The binder covers a mostly helical surface of a GntR family transcriptional regulator from Lachnoclostridium, along with a neighbouring strand and loop. Exposed leucines sit there among charged and polar side chains.

Target sequence: MGFRSDMPIYLQISMQLKEKILNGEYNNDDKLPSVRELSVIYEVTALTIQRALAQLELEGVIYSKKGVGSFVKPGCHLHLEQQMVIEKTKEYVNNMKNLGLRDNDIFELIKGVIKNE

Starting minibinder, 64 residues: VPRLMSPAEAASDEGYARYKRLMERAAQGDFDEEADKDNPELLEIASASDAYLEYLDGNYEANF

A model of the two together, with the target as the first chain:
């Protein structure tokens, strides 16, 4: 459970599945849990899971076989890595703005961190 | 009037293709499942979702 209220639940599920693929929990051509299994795991309707899987298929992360299920699409990892970097960057910027930093404050903070590396 | 999908339709290749298109629209759409439950398009989507799941249940529960 533990979903954010500022993003549709099906998008949050799709993001979590992408993270599992990136961290190696699911590998190329592995079968994902079924729609019903995922609906139990995430405590959501089957339609919500089907929307999340449809989103992943549109993004080229998974493919499906009629009557069988969904599978990790080979070759998705580089795209997912790039996408995750963007998403993490957006999350960081949003968190800093919530702490009261303005754009220039964020830029200067990042420069300082990079300089000390 | 929404065109509802039967499990028999979902079993066919044509029905599966329609199911896939409906799920793509659900992923791309800005539907609020709670606020839009009388929406004919959401009813078609929900019907296709249920029909395909019922087909899967029968497929696994048939002696294969």
């Amino acid at each position: 459970m533990g979903f954010r209220s500022d993003m549709p639940i099906y998008l949050q599920i799709s993001m979590q599945l992408k993270e599992k693929i990136l961290n190696g929990e699911y590998n190329n051509d592995d079968k994902l849990p079924s729609v019903r299994e995922l609906s139990v795991i995430y405590e959501v309707t089957a339609l919500t899971i089907q929307r999340a899987l449809a989103q992943l298929e549109l993004e080229g992360v998974i493919y499906s076989k009629k009557g069988v299920g969904s599978f990790v699409k080979p070759g998705c990892h580089l795209h997912l890595e790039q996408q995750m970097v963007i998403e993490k960057t957006k999350e960081y910027v949003n968190n800093m703005k919530n702490l009261g930093l303005r754009d220039n404050d964020i830029f200067e903070l990042i420069k300082g961190v990079i300089k000390n590396e | 009037v929404p065109r509802l999908m039967s499990p028999a339709e979902a079993a066919s290749d044509e029905g599966y293709a329609r199911y896939k298109r409906l799920m793509e629209r659900a992923a791309q759409g800005d539907f609020d499942e709670e606020a839009d439950k009388d929406n004919p398009e959401l009813l078609e989507i929900a019907s296709a979702s249920d029909a395909y799941l019922e087909y899967l249940d029968g497929n696994y529960e048939a002696n294969f």

Every structure and effect described here comes from computational prediction, with nothing measured. Each round is compared with the best design so far, which I call the reference. Target residues are marked as such, and all others are the binder's.

Round 1: in this binder, E24D/L53E is predicted to reduce binding sharply. On helix 2, E24 rests against target L58, a contact the shorter aspartate loses. On helix 3, L53 lies against target V35, R36 and Q50, while glutamate keeps only the valine. M23 also leaves target L47, though E33 gains a hydrogen bond to target T48. Putting a charge where leucine was packed is a plausible cost, but the two replacements are not separated.

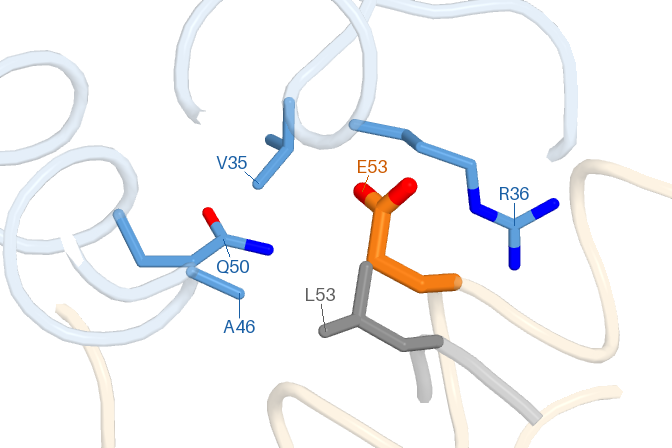
L53E beside target V35, R36, A46 and Q50, with the old side chain gray, the new one orange and target residues blue. Only one of the repeated predictions is pictured each time, with dashes for its possible hydrogen bonds; a bond that most other predictions lack is treated as absent in the text.

Round 2: if K20E is applied, binding is expected to go down. K20 on helix 2 makes a salt bridge with target E57 and a hydrogen bond to target S64. Glutamate loses both and brings two negative charges together, which probably repel. The bond from Y16 to target S64 goes too.

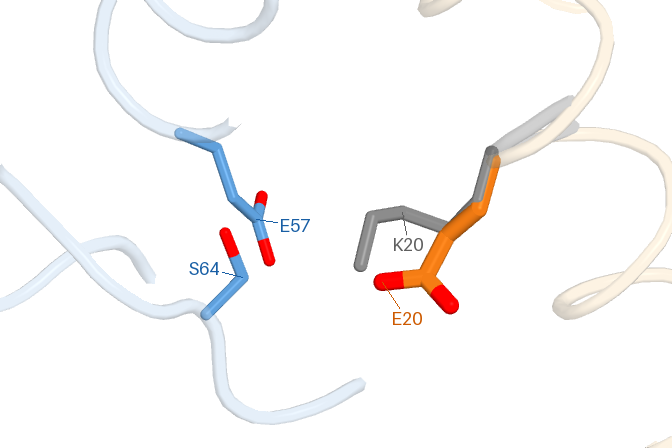
K20E with target E57 and S64.

Round 3: consider K20Q/S49N. Relative to the reference, predicted affinity is greatly lowered. The variant cannot be placed reliably on the target, so its contacts are unknown. Glutamine lacks the charge for the bridge to target E57, and asparagine may fit poorly on helix 3, where S49 bonds to target Q50.

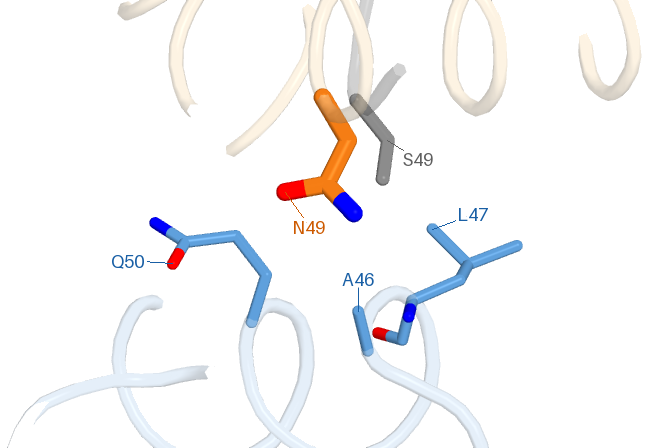
S49N near target A46, L47 and Q50.

Round 4: the binder is altered by A26F, and its modelled grip tightens. A26 on helix 2 touches target R51 and bonds to it through the backbone. Phenylalanine keeps both contacts and also reaches target L47, so covering that leucine likely explains the gain. New hydrogen bonds link the F31 backbone to target R51, and N59 to the backbone of target G67. Some packing by Y19 and M23 is lost, as is the A27 backbone bond to target Y10. A26F joins the reference.

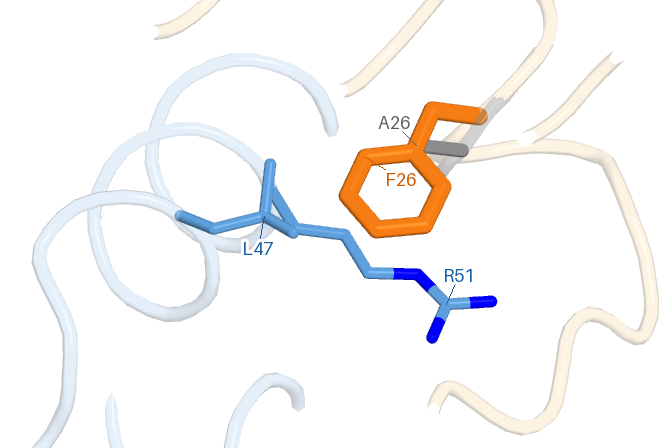
A26F with target L47 and R51.

Round 5: S49G/N59T boosts predicted binding. Glycine gives up the serine's side-chain hydrogen bond to target Q50 but keeps the backbone one. In the loop after helix 3, threonine retains the bond to target G67 with less packing, and elsewhere E33 picks up a bond to target T48. These contacts don't readily explain the gain, and neither replacement can take the credit alone. Both are carried forward.

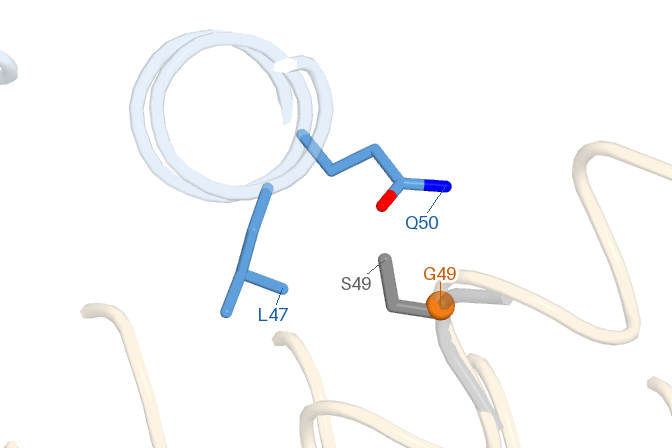
S49G next to target L47 and Q50.

Round 6: if S12T is applied, computed binding stays about flat. Serine and threonine alike only graze target K66 from this loop, so the extra methyl group seems to have little to do. The reference keeps S12.

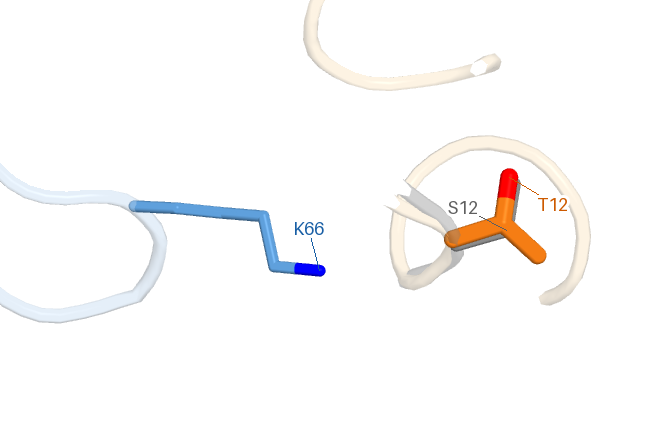
S12T beside target K66.

Round 7: consider K20V/A46L/G49D/D57E. Expected affinity falls far below the reference, and no dependable bound arrangement emerges. Valine cannot bridge to target E57, and aspartate adds bulk and charge where G49 meets target Q50. Either could hurt, but the helix 3 replacements facing target L47 (A46L) and R36 (D57E) are mixed in.

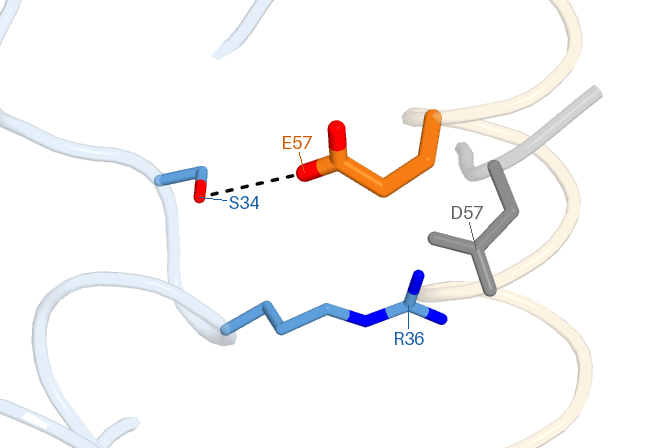
D57E with target S34 and R36.

Round 8: the binder is altered by D13E/G29E/A46Y/T59H, and its predicted grip loosens greatly. Its position on the target becomes uncertain. In the reference, D13 pairs with target K66, the G29 backbone bonds to target R51, A46 skims target L47 and T59 bonds to target G67. All four side chains grow, and the loop may need glycine's flexibility at 29, but no single cause can be picked out.

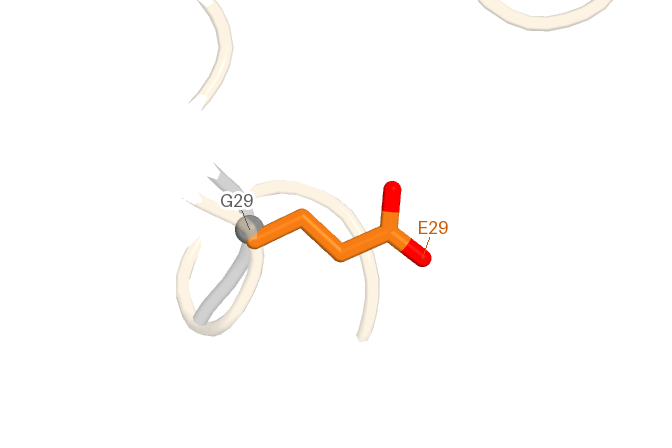
G29E, with no target residue near enough to be drawn.

Round 9: D13V/F26R/D57E/N63K reduces modelled binding severely, again leaving no trustworthy complex. Valine removes the charge that pairs with target K66, and arginine swaps the ring on target L47 for a positive charge near target R51. Both look unfavorable, though D57E alters a salt-bridging residue as well. N63, in the tail, has no stable contact to lose.

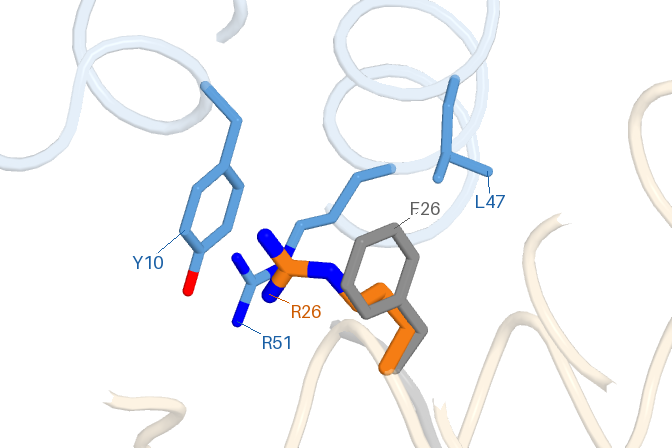
F26R laid onto the earlier design's pose, with target Y10, L47 and R51.

Round 10: with S12T/Q28L, binding is predicted to stay roughly level. Position 12 still just brushes target K66. On helix 2, leucine leans on target L58 as glutamine does, so extra hydrophobicity there apparently adds little. Neither replacement is kept.

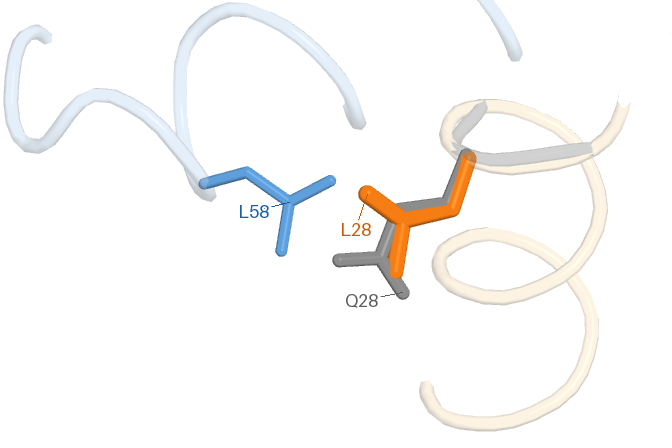
Q28L against target L58.

Round 11: consider S12T/L42F/A46K/T59G. Relative to the reference, computed affinity is raised. On helix 3, L42 has no lasting contact and A46 hardly reaches the target, whereas F42 and K46 both press against target L47, the lysine presumably through its hydrocarbon stem. T12 stays peripheral, G59 drops the bond to target G67, and E33 loses its bond to target T48. Better burial of target L47 is the likeliest reason, although no replacement is isolated. All four enter the reference.

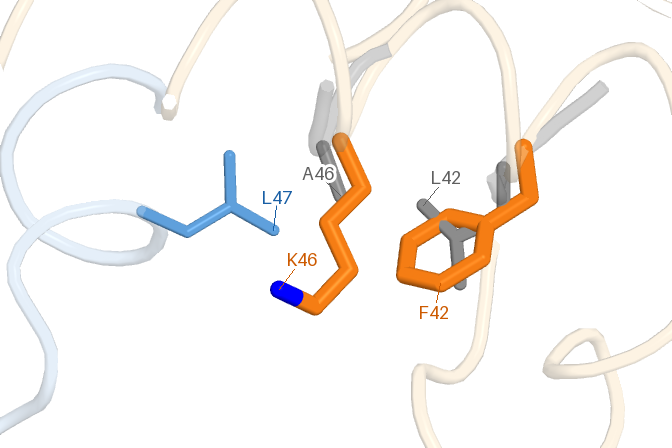
A46K and L42F around target L47.

Round 12: the binder is altered by E24D/D30Y, and its modelled grip remains much as it was. Aspartate keeps the contact with target L58 this time, while tyrosine in the loop loses a marginal one with target R51. This points toward L53E as the problem in round 1, though the background differs. The reference stands.

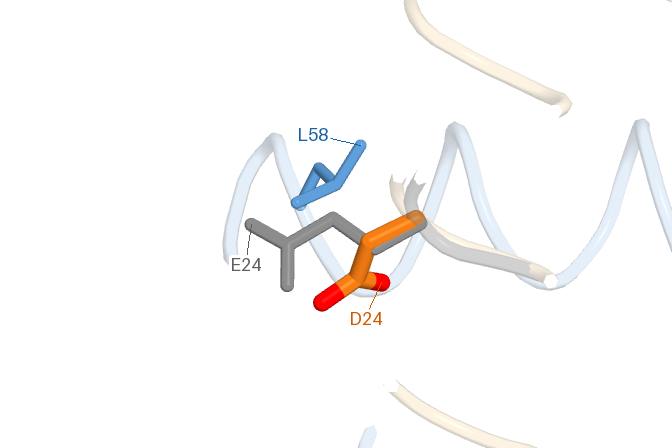
E24D beside target L58.

Round 13: A10M/Q28L/L53M/Y60F does not appreciably alter predicted binding. M53 keeps the leucine's contacts with target V35 and R36 and adds target A46 and Q50, suggesting that another nonpolar chain suits this site. M10 on helix 1 gains a backbone bond to target K66, and L28 stays on target L58, while positions 55 and 60 lose touch with target G67. None is adopted.

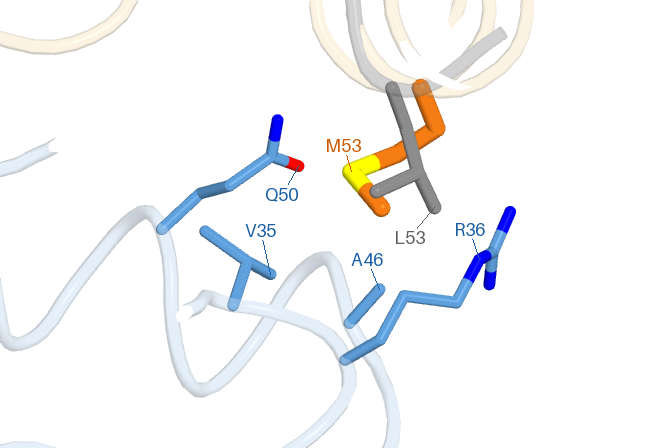
L53M among target V35, R36, A46 and Q50.

Round 14: if K20R is applied, binding is expected to hold about steady. Arginine preserves the bridge to target E57, although both it and Y16 lack the earlier hydrogen bonds to target S64. Together with round 2, this suggests that the charge matters more than those bonds. K20 stays.

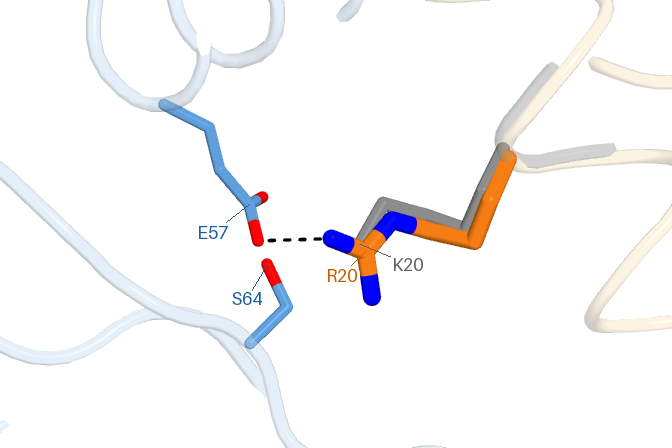
K20R with target E57 and S64.

Round 15: consider F26Y/D57E. Predicted affinity is neither clearly raised nor lowered. Tyrosine reproduces the phenylalanine's contacts with target L47 and R51. E57 on the binder loses the aspartate's salt bridge and only glances off target R36, so that bridge seems dispensable here. The reference is unchanged.

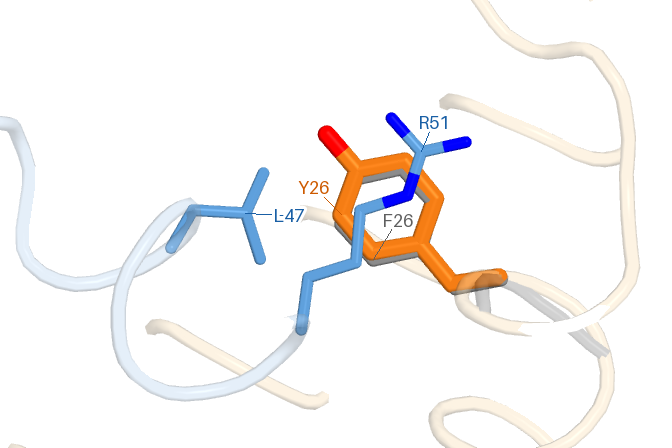
F26Y with target L47 and R51.

Round 16: the binder is altered by M23L/E24P/Q28S/D57Y, and its computed grip is much loosened, with no reliable placement to inspect. M23 makes only light contacts in the reference, E24 and Q28 meet target L58, and D57 pairs with target R36. Proline may disrupt helix 2, but the other replacements could contribute.

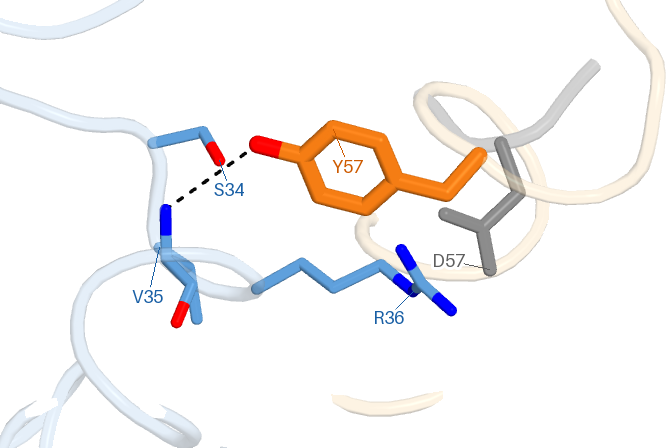
D57Y near target S34, V35 and R36.

The best design overall comes from round 11. It carries S12T/A26F/L42F/A46K/S49G/N59G and is predicted to bind far better than the start, with a confidently modelled interface.

Final sequence: VPRLMSPAEAATDEGYARYKRLMERFAQGDFDEEADKDNPEFLEIKSAGDAYLEYLDGGYEANF

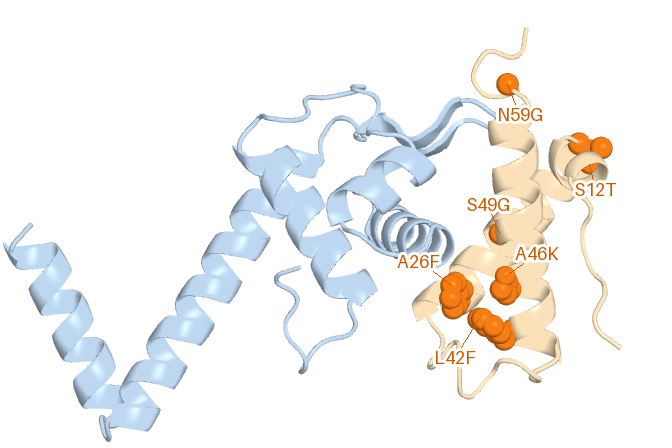
The whole final complex, with the target pale blue, the binder pale orange and side chains that differ from the start as orange spheres.

Against this target, the predictions favor surrounding target L47 with an aromatic ring at 26 and, as a pair, F42 and K46. They also favor a positive residue at 20 facing target E57, and leucine or methionine at 53 against target V35 and R36. Glycine suits 49, beside target Q50, although it is never tested alone.

The modelled interface also rests on backbone bonds from 26, 29 and 31 to target R51, on D13 and Y16 at target K66, and on Y52, Y55 and L56 at target G67. Positions 12, 24, 28 and 57 tolerate some variation. The predictions argue against a negative charge at 20 and, less certainly because they come in combinations, against charge at 26 or 53, larger residues at 29 or 49, loss of the acid at 13, and proline in helix 2.